Q: How does the starting design, a 69-residue minibinder, sit on its target, a resolvase HTH domain-containing protein from Ligilactobacillus?

Target: MYEKGFAYLLQGEHEKVIYGVLKHLHVSRQNPDYEDLVVEGQLVFAQAFCMYCESHAIVKEAEVMPYLYQKIKWRLLDVLRKKTCLKQRQCSLPATEEMLWAKEESDFDDLATGDLLARLWEKCTLNEQNFLALRLNSDISVAEIAKLLAVSRKTVYKYKGSILKKYKAL

Starting design: MTPEQIIRKIVREAYRAGQKLPYIHALYEALREMRKRGLISEEDLREMLYYFLYYMLGDAAELEADDAQ

Modelled complex:
């Protein structure tokens, strides 16, 4: 099932995206879960790549890698949240940590309550989806996104305008 | 405070704290829960999510410049 995704993971330096996500999330290499998180990131990479290929006829590195970064980040945040929640049941931690780890992935998939963002996503182009995902799920600046997507900052602001226009048309 | 002013303030403070993702996630959950409980109308939710996107898709400098007025 995931053979094409694992093949893509092993091409060039694509697997570095997993380590980049872990660094962005401030996960120390001394964290006892580090290797498990790397394995989870590899599985999500393969799964998300195959899903991307089912939805897109042409695979361009500049387009798919931001998508994979986002999927990996979302999944690893969820895994970290579950591990923290388990420790909290054992250690009685405060509610503010629960607030930080809200069920974002579940909410985005819940068409009954998160429907507007899901509908917006479906109307966005691939570049607009990449921009939206990067801004909502990472701390990457507009300038950094422009470099990642190989477009100008002016073009990224055009994506913002188009996304907002599509939102109003919902 | 208007829906725009509320959202702008929350996003700005998230940027200033260097913790954009936790605040954004909490804001989205709060809006969803408020709508689920009937504390805001569907129209209020749509307006607040519009400004959520507006400020989230721009640079932090835009948040500071607007507040100068």
């Amino acid at each position: 099932m995931y053979e094409k995704g694992f093949a893509y993971l092993l091409q060039g330096e694509h697997e570095k995206v997993i380590y980049g996500v872990l660094k962005h999330l401030h996960v120390s290499r001394q964290n006892p879960d580090y290797e498990d998180l790397v394995v989870e990131g590899q599985l999500v990479f393969a799964q998300a790549f195959c899903m991307y290929c089912e939805s897109h006829a042409i695979v361009k590195e500049a387009e798919v890698m931001p998508y994979l970064y986002q999927k990996i980040k979302w999944r690893l945040l969820d895994v970290l949240r579950k591990k923290t929640c388990l420790k909290q049941r054992q250690c009685s931690l405060p509610a503010t940590e629960e607030m930080l780890w809200a069920k974002e992935e579940s909410d985005f998939d819940d068409l009954a309550t998160g429907d507007l963002l899901a509908r917006l996503w479906e109307k966005c182009t691939l570049n607009e989806q990449n921009f939206l995902a990067l801004r909502l799920n990472s701390d990457i600046s507009v300038a950094e996104i422009a470099k990642l997507l190989a477009v100008s900052r002016k073009t990224v602001y055009k994506y913002k305008g188009s996304i907002l226009k599509k939102y109003k048309a919902l | 405070m208007t829906p725009e002013q509320i959202i702008r303030k929350i996003v700005r403070e998230a940027y200033r704290a260097g913790q954009k993702l936790p605040y954004i996630h909490a804001l989205y959950e709060a809006l969803r829960e408020m709508r689920k409980r009937g504390l805001i109308s569907e129209e209020d939710l749509r307006e607040m999510l519009y400004y959520f996107l507006y400020y989230m898709l721009g640079d932090a400098a835009e948040l500071e410049a607007d507040d100068a007025q």

A: The binder's third helix lies along a hydrophobic patch including target L117, L136, L164 and Y167, while the start of its second helix meets target R135 to S138. All structures and changes in binding here are computed, not measured. Each candidate is compared with its parent, the best design so far. Edited residues are always the binder's, and their partners the target's.

Q: The first candidate has Y15K, G18Y, L21N and E29L. Y15 hydrogen-bonds to R135, loop residue G18 has no steady partner, L21 rests against N137 and S138, and E29 lies near D107. Do the edits hurt or help?

A: They hurt predicted binding badly, and no reliable pose emerges to explain why.

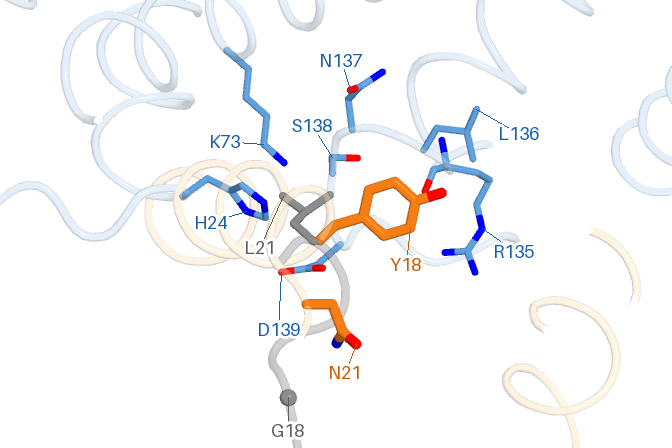
L21N and G18Y are overlaid near target R135 to D139, with old side chains gray, new ones orange and target residues blue. The close-ups each come from a single predicted structure, whose polar contacts are dashed; the text goes by what most predictions agree on, which may be fewer bonds.

Q: Do K20N, L21R and P22R, at the start of helix 2, cost any binding? K20 hydrogen-bonds to the backbone of R135 and S138, L21 touches N137 and S138, and P22 has no partner.

A: No, predicted binding improves, making this the parent. The binder shifts, N20 hydrogen-bonds to D139, and R21 reaches N31 while touching N137. Removing a positive charge beside target R135 may contribute.

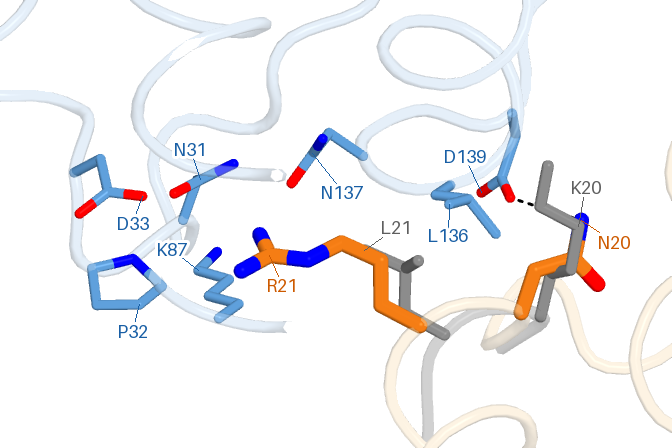
L21R and K20N appear with target N31, N137 and D139.

Q: Are N20K, Y54K and G58V favourable or unfavourable? N20 bonds to D139, Y54 in helix 3 lies against K160 and L164, and G58, in the following loop, bonds to R135 through its backbone.

A: Unfavourable, by prediction. K20 returns positive charge to R135's side, K54 keeps only L164, and V58 touches K160. Charge repulsion is a plausible cause.

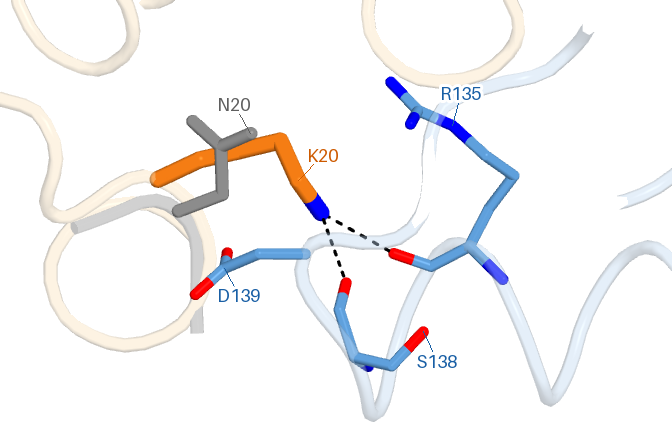
N20K is shown with target R135, S138 and D139.

Q: R21 touches N31 and N137, while R46 in helix 3 meets L116, Y167 and L170. Do R21E and R46M help or hurt?

A: They are predicted to hurt. E21 loses the hydrogen bond to N31 and M46 the one to L170, which may outweigh removing positive charges near target K87 and R119.

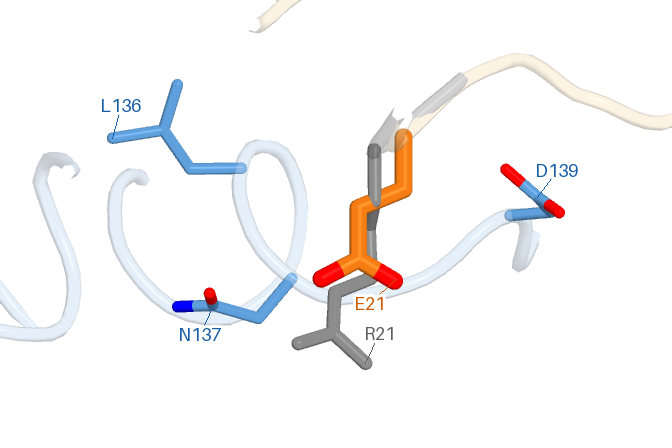
R21E is shown with target L136, N137 and D139.

Q: Is there a cost to R21Q with G58L, replacing that same arginine and the glycine beside target R135?

A: Yes, a large predicted loss. Q21 stays on N137 but loses N31. L58 keeps its backbone bond, yet binder Y54, L57 and D59 each lose a contact, suggesting that bulk here displaces its neighbours.

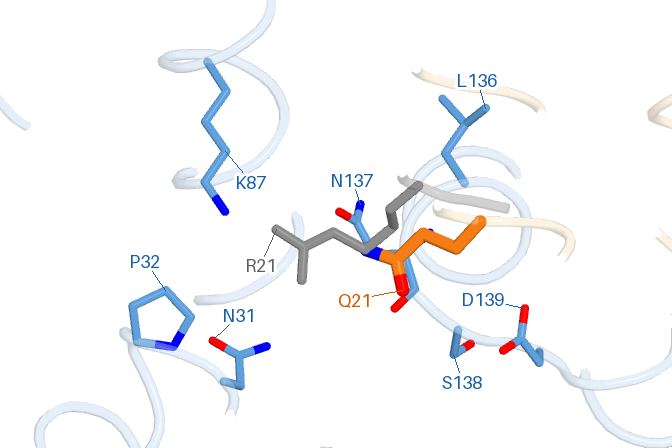
R21Q appears among target N31, N137 and D139.

Q: Are R35N, R46A and G58F favourable? R35 in helix 2 has no partner, R46 lies on L116, and G58 bonds to R135.

A: Strongly unfavourable in the prediction, with no dependable pose. Shortening R46 or crowding the binder's loop could be responsible.

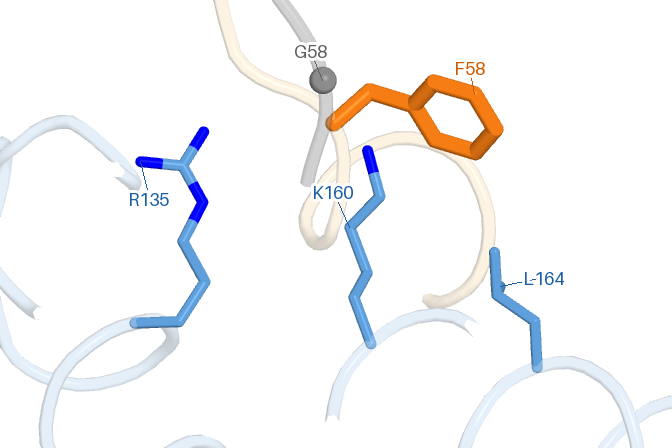
G58F is shown with target R135, K160 and L164.

Q: Do R8K, R21N and Y54K hurt or help? R8 in helix 1 is free of the target, R21 reaches N31 and N137, and Y54 covers K160 and L164.

A: They hurt modelled binding. N21 makes only a backbone bond to D139, and K54 stops packing against K160. Lysine probably replaces an aromatic ring poorly beside another lysine.

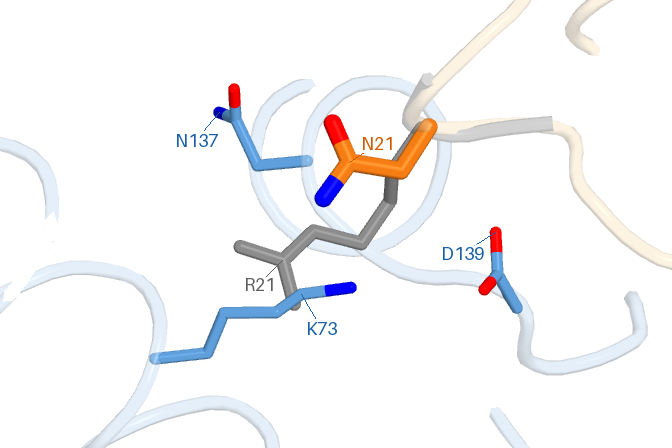
R21N appears with target K73, N137 and D139.

Q: Suppose R21N and Y54K come with G18F instead, where the glycine just grazes D139. Is binding lost?

A: Yes, predicted binding falls sharply, and the pose is uncertain. Comparison with the previous candidate suggests that a large ring suits this loop poorly.

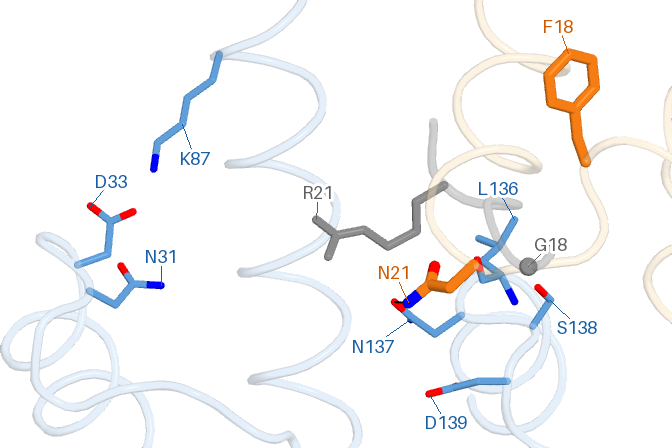
R21N and G18F are shown with target N31, N137 and D139.

Q: E33 in helix 2 has no steady partner, and L53 in helix 3 nestles against L117, L120 and Y167. Are E33K and L53F favourable or unfavourable?

A: Unfavourable, as computed. F53 keeps those partners and K33 finds none, but the binder shifts and its R21 loses N31. The ring may be too large for the space.

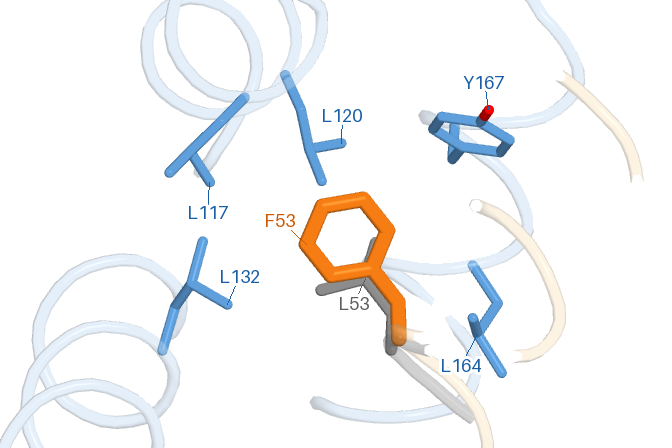
L53F appears among target L117, L120 and Y167.

Q: In helix 2, I24 rests on L136 and Y28 on L117. Do I24T and Y28L help or hurt?

A: They help predicted binding, and this becomes the parent. L28 touches both T113 and L117, T24 only brushes L136, and binder N20 now bonds to the backbone of R135 and S138. Smaller side chains may let the helix settle better, although binder R21 loses N31.

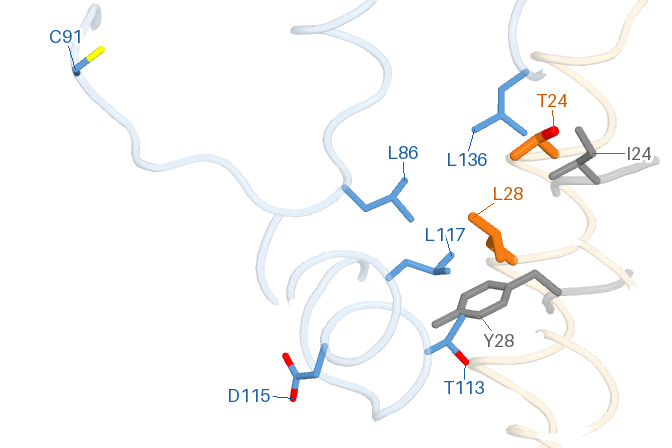
Y28L and I24T are shown with target T113, L117 and L136.

Q: Do K36T, R46M and L57Q cost anything? K36 has no partner, R46 meets L116 and Y167, and L57, ending helix 3, sits among F131, L132, R135, K160 and I163.

A: Yes, the expected loss is large, and no clear pose remains. A polar glutamine in that largely hydrophobic pocket is the likeliest cause, though it is not isolated.

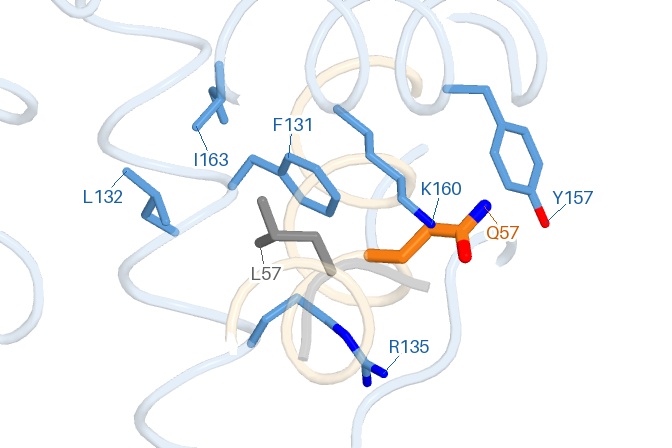
L57Q is overlaid among target F131, L132 and I163.

Q: Y50 lies on L164, Y167 and K168, Y54 on K160, and E62 in helix 4 forms a salt bridge with K160. Are Y50E, Y54Q and E62K favourable?

A: They are predicted to be very unfavourable. E50 pairs with K168 but leaves L164, Q54 keeps only its backbone bond, and K62 loses the salt bridge. The new charge pair apparently cannot repay those losses.

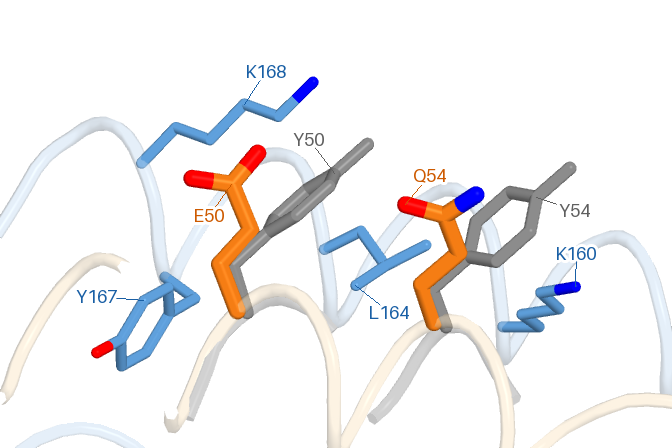
Y50E and Y54Q appear with target K160, L164, Y167 and K168.

Q: Do N20E, T24I and L28Y hurt or help? N20 bonds to the backbone of R135 and S138, T24 skims L136, and L28 touches T113 and L117.

A: They hurt greatly in the prediction. E20 forms a salt bridge with R135 but sits near negative D139, while Y28 meets W101 and L117. That repulsion may compound the effect of undoing a helpful pair of edits.

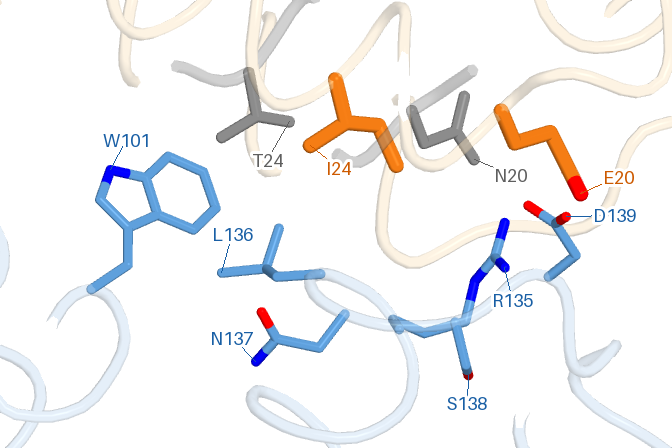
N20E and T24I are shown with target R135, L136 and D139.

Q: In helix 3, L45 touches A112 and T113, and Y54 touches K160. Do L45Y and Y54Q carry a cost?

A: Yes, computed binding drops. Y45 moves to L116, Q54 packs against L164 instead of K160, and binder N20 loses its bonds to R135 and S138. The shifted pose may matter more than either local change.

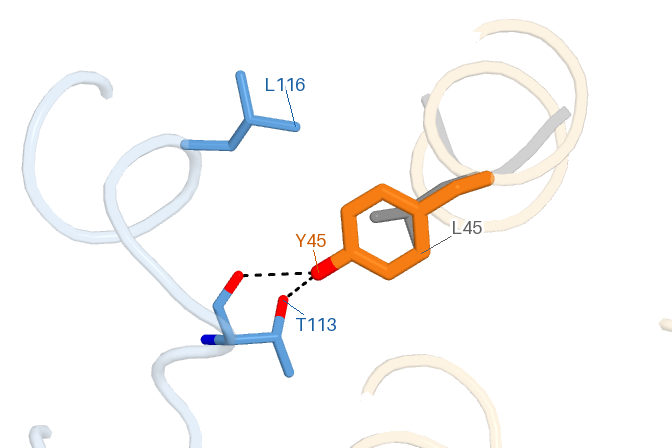
L45Y appears beside target T113 and L116.

Q: Are Y15K, R21N, T24I and L28Y favourable or unfavourable? Y15 now touches D139, R21 engages P32, D33, L136 and N137, T24 grazes L136, and L28 meets T113 and L117.

A: Highly unfavourable, as modelled. K15 lies near positive R135, I24 has no steady contact, and Y28 keeps only L117. N21 gives up the salt bridge with D33 and takes over binder N20's bonds to the target backbone. Any of these could contribute.

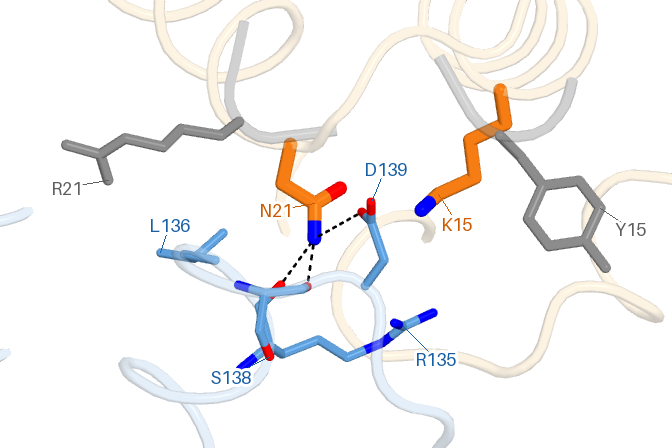
R21N and Y15K are shown with target R135, S138 and D139.

Q: Do R8K, L45M, G58S and D59G help or hurt? R8 has no partner, L45 touches A112 and T113, G58 bonds to R135, and D59 meets V142 and Y157.

A: They help predicted binding and are carried forward. S58 keeps the backbone bond to R135 and adds a hydrogen bond to K160, M45 rests on T113, G59 hardly reaches its old partners, and K8 stays free. Serine may add a bond without crowding the loop, but no edit can take sole credit.

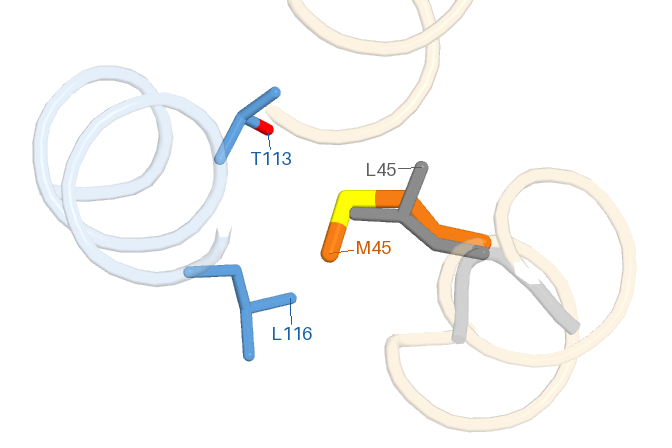
L45M appears beside target T113 and L116.

Q: Which design is best overall?

A: That last candidate, which is predicted to bind far better than the start: MTPEQIIKKIVREAYRAGQNRRYTHALLEALREMRKRGLISEEDMREMLYYFLYYMLSGAAELEADDAQ

It carries R8K, K20N, L21R, P22R, I24T, Y28L, L45M, G58S and D59G. In its confidently modelled interface, helix 2 also touches target Y2, F6 and L10, and binder R22 and R37 form salt bridges with target E15 and E40, respectively.

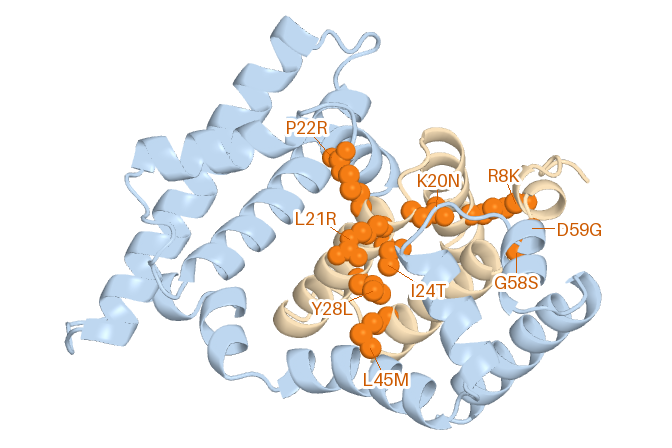
The whole final complex shows the target in pale blue, the binder in pale orange and side chains that differ from the start as orange spheres.

Q: What does this target want from a binder?

A: The predictions favour a hydrophobic face on binder helix 3: tyrosines at 50 and 54 along target K160 to K168, leucine at 53 against Y167, and leucine at 57 in the pocket by F131 and I163. They also favour keeping binder R46 and E62. On helix 2, they prefer neutral, polar N20 beside the target's S138 and D139, a long arginine at 21, and the smaller pair T24 and L28. Binder position 58 does best small, as glycine or serine.

They disfavour bulk at binder 18 and 58, charge at 20, lysine at 15 or 54, and polar replacements on the hydrophobic face. Since the edits come in groups, each single-position preference remains an inference.